Biochemist: What surface does this 86-residue minibinder cover on its target, a Cytophagales acylphosphatase?

Target: MHTNKKHYKISVIGKVQGVGYRAFAKNIADKLGVKGFVKNEHDGTVYMEAEAPQVTVEKFLLECHKGPQLSKVDHMDIIQVPVTDFTDFNIQTH

Starting binder: MEEKIKEAKELLEMLRNGESLEVIEDRLEKLIKSADLKDKEVKEFKVRKLDKNMDYDKEKNNPVSMKFSLVIAILALIEAIEKAMQ

Folding the sequences together gives this model.
Amino acid sequence: MHTNKKHYKISVIGKVQGVGYRAFAKNIADKLGVKGFVKNEHDGTVYMEAEAPQVTVEKFLLECHKGPQLSKVDHMDIIQVPVTDFTDFNIQTH
Amino acid sequence: MEEKIKEAKELLEMLRNGESLEVIEDRLEKLIKSADLKDKEVKEFKVRKLDKNMDYDKEKNNPVSMKFSLVIAILALIEAIEKAMQ
């Protein structure tokens, strides 16, 4: 039986660093069962990879678009890539 | 209001099945207007108009990003309608 997992690379643009965004994203990912990671980028964006069934990724992205209270998400750039079978969701520090 | 949720879910299924983003966007815009909601996030969402004489910004306007912009708008609309029904 094939899994329906999809893997997306996501760049989040806006007021998203220094506002608790990474911890927010990890909390949502853990609740939904999304695997991958989140990290801050040097250009001020937040970068994520999310691996989960399509419907689960959709729910994850809705919550990430809302973001934590102090954030403002202006735009999300998303591309699809091959599944790599992440086993957890981690905050990366570089 | 239940009819609007059903229509929004139909649009989401059309989107998941790879149907025309232009058709889905047009129907979503009409649905948002008919719902007369106060939810600012749903009303502010728009898919950027394509100009045939301009190159796309591939990082900001790629097909996957456009698809998920519509997904987010549809899901937000459903949440807003459900709250209004309480």
């Amino acid at each position: 039986m094939h899994t329906n997992k999809k893997h997306y690379k996501i760049s989040v643009i806006g007021k998203v660093q220094g506002v608790g965004y990474r911890a927010f994203a990890k909390n949502i990912a853990d609740k939904l069962g999304v695997k991958g990671f989140v990290k801050n980028e040097h250009d001020g964006t937040v970068y994520m990879e999310a691996e989960a069934p399509q419907v689960t990724v959709e729910k994850f992205l809705l919550e990430c678009h809302k973001g934590p209270q102090l954030s403002k998400v202006d735009h999300m750039d998303i591309i699809q890539v091959p599944v790599t079978d992440f086993t957890d969701f981690n905050i990366q520090t570089h | 209001m239940e009819e609007k949720i059903k229509e929004a879910k139909e649009l989401l299924e059309m989107l998941r099945n790879g149907e025309s983003l232009e058709v889905i966007e047009d129907r979503l815009e009409k649905l948002i207007k008919s719902a007369d909601l106060k939810d600012k996030e749903v009303k502010e969402f728009k898919v950027r108009k394509l100009d045939k004489n301009m190159d796309y910004d591939k990082e900001k306007n790629n097909p996957v990003s456009m698809k998920f912009s519509l997904v987010i708008a549809i899901l937000a609309l459903i949440e807003a309608i459900e709250k209004a029904m309480q």

Structural biologist: It covers a helix and the neighboring strands, where hydrophobic side chains lie among charged ones. The structures here are models, so every effect on binding is computed rather than measured.

Biochemist: The first step puts tyrosine in place of the binder's Asn53. What happens?

Structural biologist: Predicted binding is essentially unchanged. In binder helix 3, asparagine has no lasting partner, while tyrosine touches and hydrogen-bonds to target His65. Even so, the starting design remains the running best.

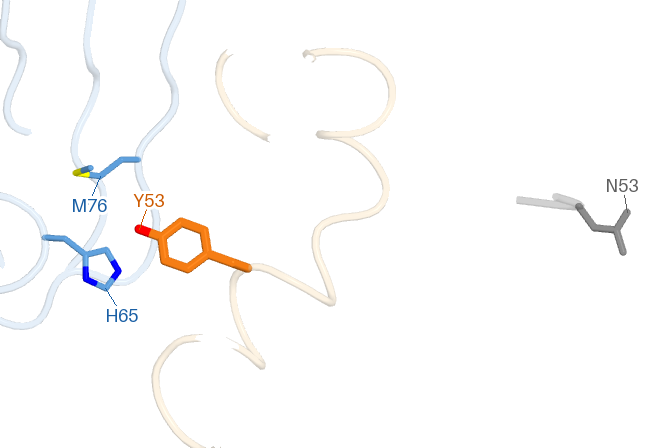
Tyrosine in place of Asn53 near target His65 and Met76, with the old side chain gray, the new orange and target residues blue. The close-ups each come from a single predicted structure, whose polar contacts are dashed; the description keeps to bonds found in a majority of the models.

Biochemist: What about glutamate in place of both Val64 and Ala76, with isoleucine in place of Phe68?

Structural biologist: That comes out far behind in the prediction. These helix 4 mutations shift the pose. Position 64 trades target Tyr8, Ile78 and Ile79 for Gln80, position 68 loses target Val57, and Glu76 hydrogen-bonds to target His65. No single mutation can take the blame.

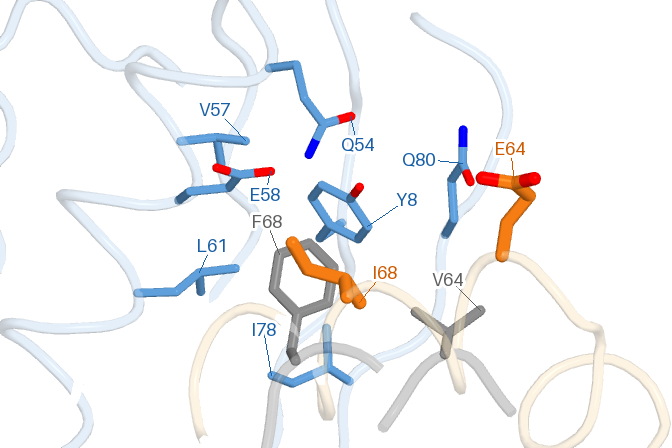
Isoleucine in place of Phe68 and glutamate in place of Val64, with target Tyr8, Ile78 and Gln80.

Biochemist: And leucine in place of Phe68, alone?

Structural biologist: It is expected to hurt. Leucine keeps target Tyr8, Leu61 and Ile78 but misses Val57 and Glu58, and binder Val64 loses target Ile79. Its shape may fit less well, which needn't mean a ring is required.

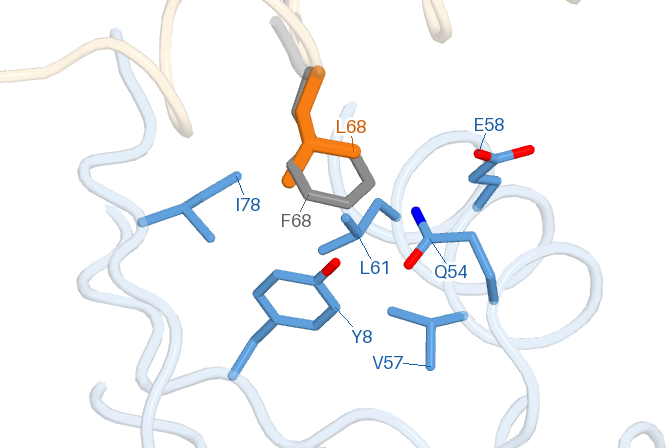
Leucine in place of Phe68, with target Tyr8, Val57 and Leu61.

Biochemist: Tyrosine in place of Lys67?

Structural biologist: This is predicted to boost binding and becomes the running best. Lysine, on helix 4, only grazes target Gln54. Tyrosine hydrogen-bonds to target Glu58, perhaps because its rigid ring holds the hydroxyl within reach.

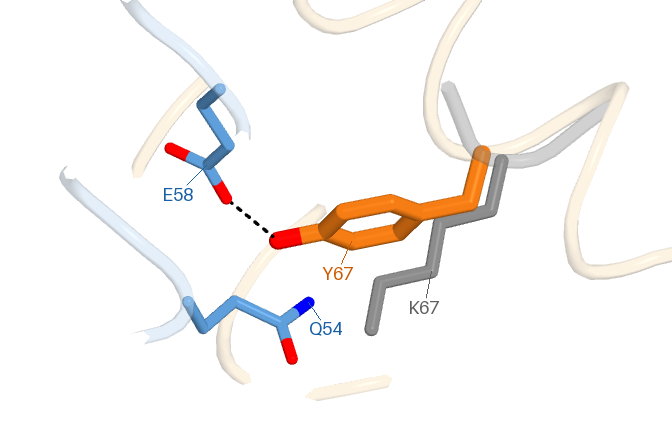
Tyrosine in place of Lys67, with target Gln54 and Glu58.

Biochemist: Next, isoleucine in place of Val64 and alanine in place of Glu79?

Structural biologist: The predicted effect is negative. Isoleucine keeps valine's partners, but alanine gives up a salt bridge from helix 4 to target Lys66. Binder Asn62, in a loop, also loses its hydrogen bond to target Ile78's backbone. Either loss could matter.

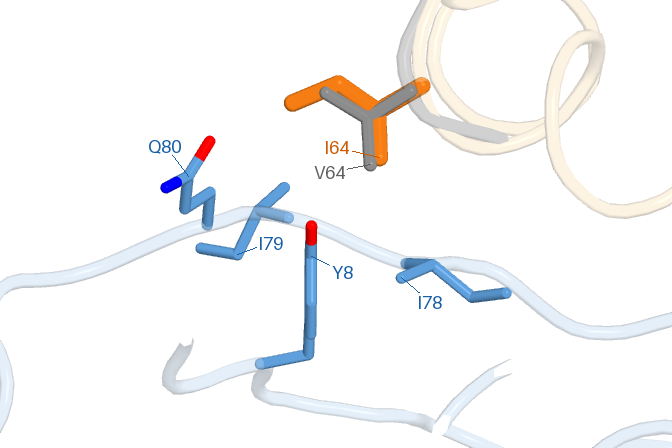
Isoleucine in place of Val64, with target Tyr8, Ile78 and Ile79.

Biochemist: What does glutamate in place of Val64 do by itself?

Structural biologist: It is predicted to diminish binding. Glutamate retains target Ile78 and reaches Gln80, but leaves Tyr8 and Ile79. A charge probably suits this hydrophobic patch poorly.

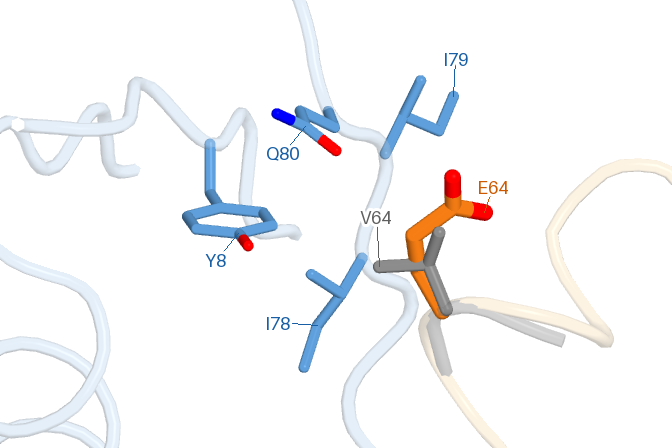
Glutamate in place of Val64, with target Tyr8, Ile78 and Gln80.

Biochemist: How about asparagine in place of both Arg16 and Ser65, plus tryptophan in place of Glu79?

Structural biologist: Those are expected to hurt badly. Originally Arg16, on helix 1, pairs with target Glu58, Ser65 on helix 4 bonds to target Ile78's backbone, and Glu79 pairs with target Lys66. The mutant cannot be placed reliably, so its contacts are unknown.

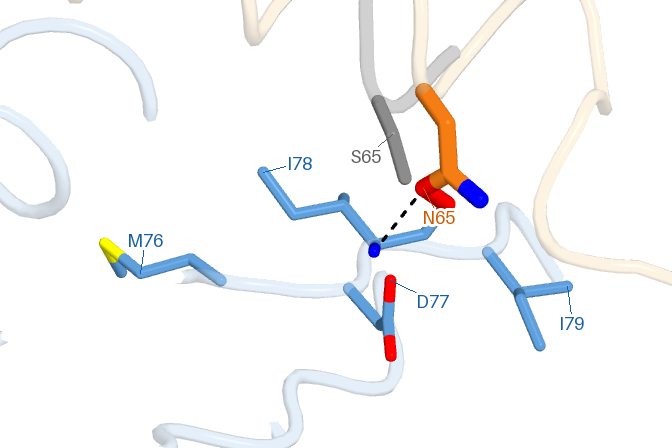
Asparagine in place of Ser65, with target Met76, Asp77 and Ile78.

Biochemist: Tryptophan in place of both Glu41 and Phe68, with aspartate in place of Ser65?

Structural biologist: The predicted effect is strongly negative. Aspartate loses serine's backbone bond and sits near target Asp77, where repulsion is likely. Trp68 keeps most of phenylalanine's partners, and position 41, previously free on helix 3, brushes target Lys66. Binder Asn62 and Val64 both lose target Ile78. The causes can't be separated.

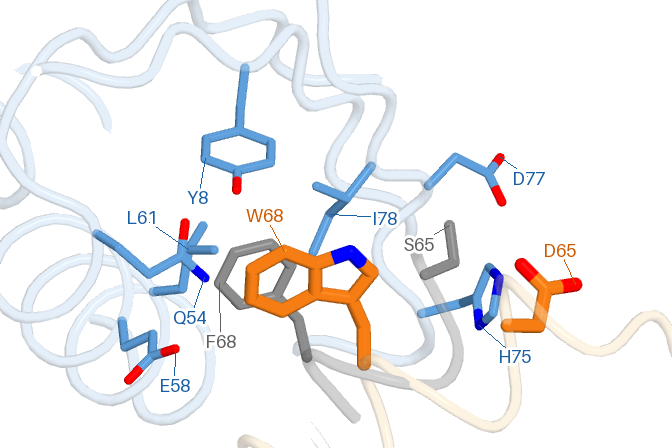
Tryptophan in place of Phe68 and aspartate in place of Ser65, with target Tyr8, Asp77 and Ile78.

Biochemist: Isoleucine in place of Glu59 and histidine in place of Ile72?

Structural biologist: In the prediction, this pair comes out far behind. Ile72, on helix 4, nestles against target Leu61, Leu62 and His65. Histidine loses the last, though it bonds to the backbone of target Glu58 and Leu62. Burying a polar ring may be costly, but position 59 on helix 3 also loosens from target His75.

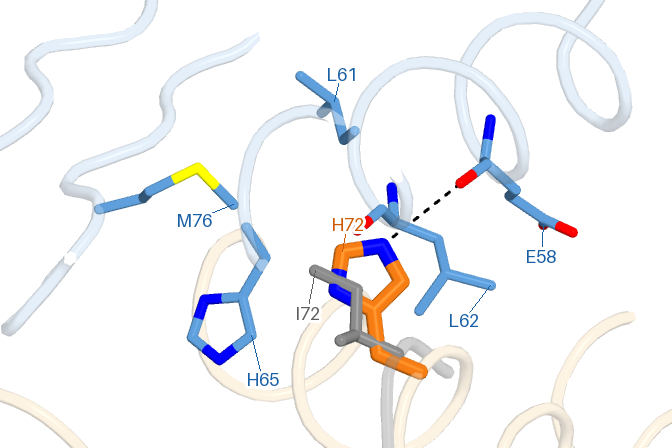
Histidine in place of Ile72, with target Glu58, Leu61, Leu62 and His65.

Biochemist: Arginine in place of Phe45, with tyrosine in place of both Asn53 and Asp57?

Structural biologist: Together they are expected to help, and all three join the running best. None of these helix 3 positions has a steady partner beforehand, and Arg45 still has none. Tyr53 rests on target His65, while Tyr57 lies against target Met76 and Asp77 and bonds to Met76's backbone. Binder Tyr56 and Ser65 gain hydrogen bonds to that strand too. Tyr53's earlier neutrality points toward Tyr57, though nothing isolates it.

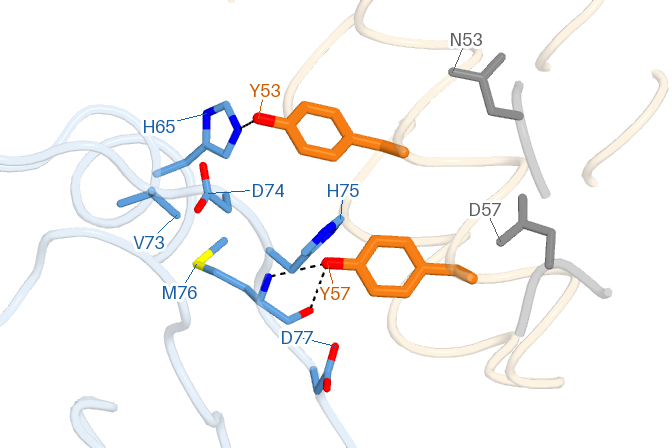
Tyrosines in place of Asn53 and Asp57, with target His65, Met76 and Asp77.

Biochemist: What of lysine in place of Arg16 and alanine in place of Leu75?

Structural biologist: They are predicted to diminish binding. Lysine preserves the salt bridge to target Glu58, and alanine on helix 4 still meets target Leu62, so the contacts offer no clear explanation.

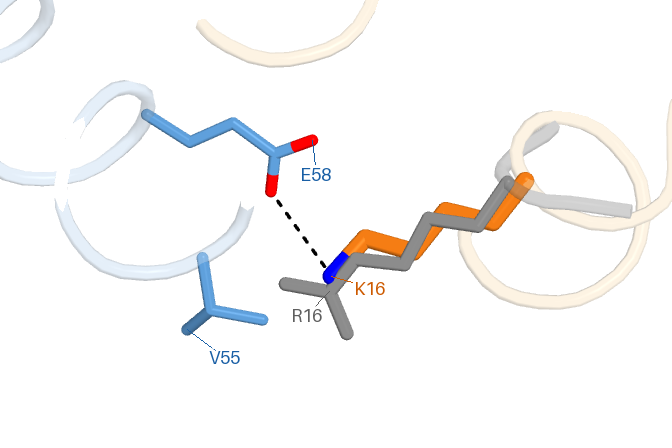
Lysine in place of Arg16, with target Val55 and Glu58.

Biochemist: Serine in place of Ile72?

Structural biologist: It comes out behind in the prediction. Serine only skims target Leu61 and Leu62 and misses His65, while binder Tyr56 and Tyr57 lose target Asp77. A small polar group probably cannot replace isoleucine's hydrophobic surface.

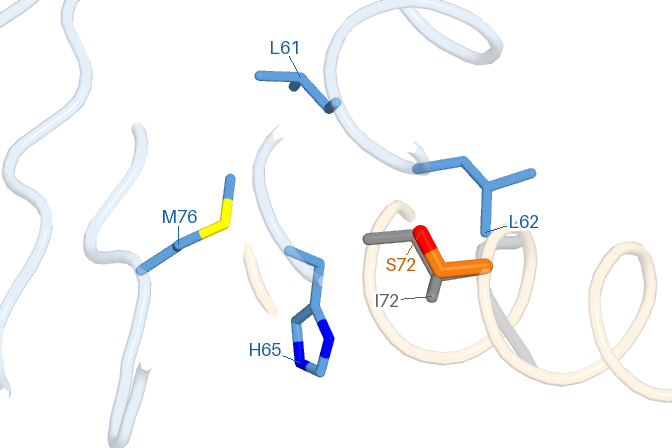
Serine in place of Ile72, with target Leu61, Leu62 and His65.

Biochemist: And arginine in place of Val71?

Structural biologist: That is predicted to diminish binding sharply. Valine, on helix 4, leans against target Glu58, and arginine adds a salt bridge there. But binder Arg16 loses its own, suggesting competition, and binder Tyr53 and Tyr56 leave target His65 and His75.

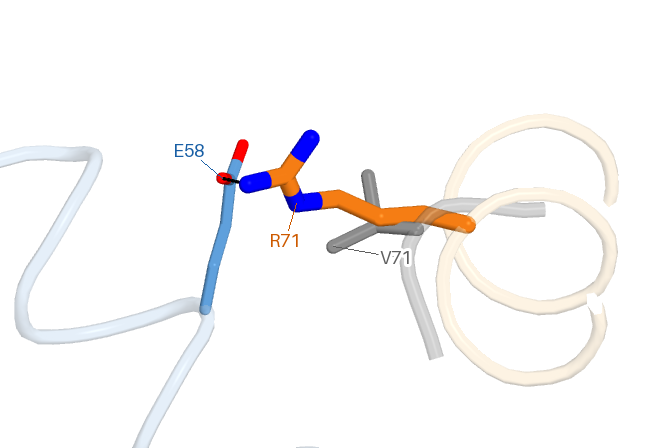
Arginine in place of Val71, with target Glu58.

Biochemist: Glutamate in place of Tyr56?

Structural biologist: Here the predicted effect is negative. Glutamate stays against target His75 and bonds to it, but tyrosine's bond to target Asp77 disappears, and binder Tyr57 no longer lies against target Met76 and Asp77. The target's aspartate may repel the new acid.

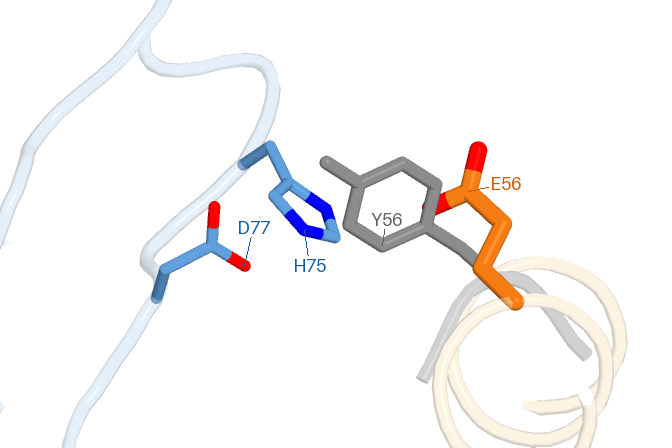
Glutamate in place of Tyr56, with target His75 and Asp77.

Biochemist: What about glutamate in place of Ile72?

Structural biologist: It is expected to hurt greatly. Despite a new hydrogen bond to target His65, contact with target Leu61 goes, and binder Leu75 loses target Leu62. As with histidine and serine, polarity seems unwelcome beside these leucines.

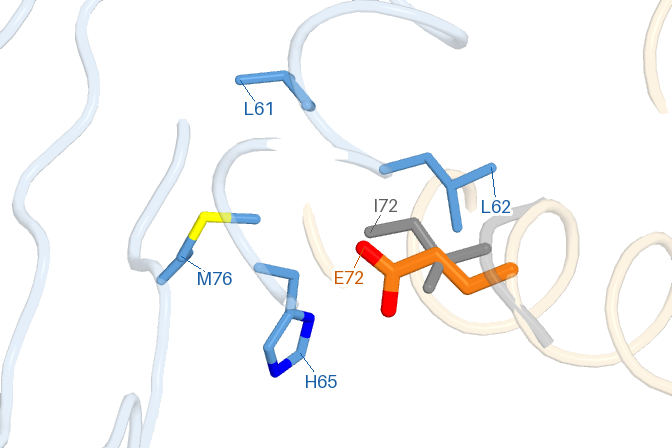
Glutamate in place of Ile72, with target Leu61, Leu62 and His65.

Biochemist: Isoleucine in place of Phe68 with glutamate in place of Ala76?

Structural biologist: This step comes out ahead in the prediction and becomes the running best. Isoleucine holds target Tyr8, Leu61 and Ile78, dropping Val57 and Glu58. Glutamate settles against target Leu62, which alanine scarcely reaches. Binder Tyr67 gains a bond to target Gln54, while Tyr56 loses its bond to target Asp77. Leucine at 68 has the same partners as isoleucine, so those alone don't explain the gain. The pair's earlier appearance includes Glu64 and lacks the added tyrosines, so context seems to matter.

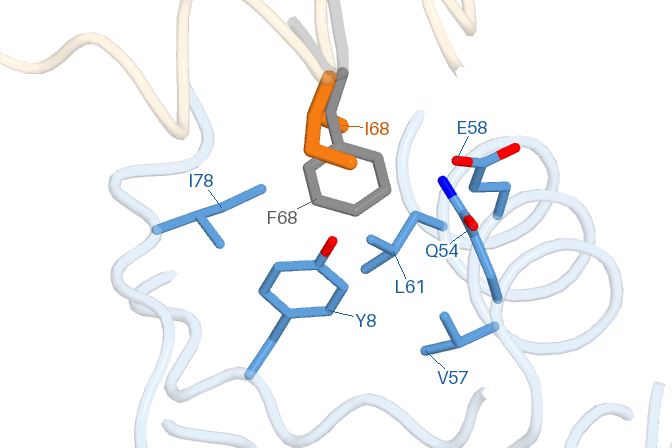
Isoleucine in place of Phe68, with target Tyr8, Leu61 and Ile78.

Biochemist: Which design is best overall?

Structural biologist: That one, far ahead of the start in the prediction. It carries Arg45, Tyr53, Tyr57, Tyr67, Ile68 and Glu76.

Final binder: MEEKIKEAKELLEMLRNGESLEVIEDRLEKLIKSADLKDKEVKERKVRKLDKYMDYYKEKNNPVSMYISLVIAILELIEAIEKAMQ

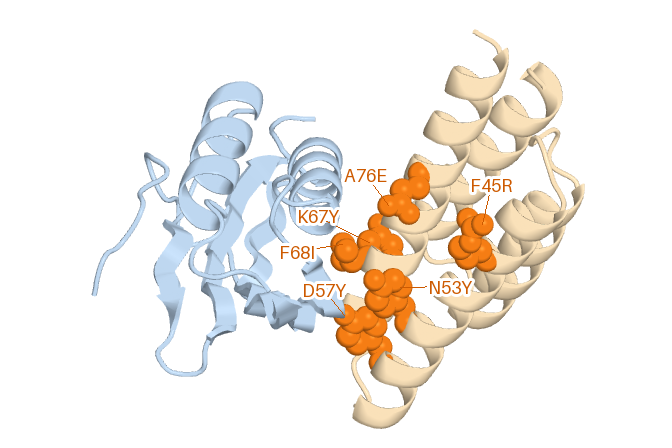
The final complex, with the target pale blue, the binder pale orange and changed side chains as orange spheres.

Biochemist: So what does this target want from a binder?

Structural biologist: The predictions favor a hydrophobic face on helix 4: Val64 and Ile68 against target Tyr8 and Ile78, and Ile72 and Leu75 against target Leu62. Around it, they favor Asn62, Ser65 and Tyr57 bonding to the target strand's backbone, an aromatic Tyr56 against target His75, and Tyr67 bonding to target Glu58. Binder Arg16 and Glu79 supply salt bridges to target Glu58 and Lys66.

On the binder, they disfavor polar residues at 72, glutamate at 56 or 64, arginine at 71 and probably an acid at 65. Position 68 appears sensitive to shape and context. A new hydrogen bond or salt bridge is not expected to help reliably when it displaces existing contacts.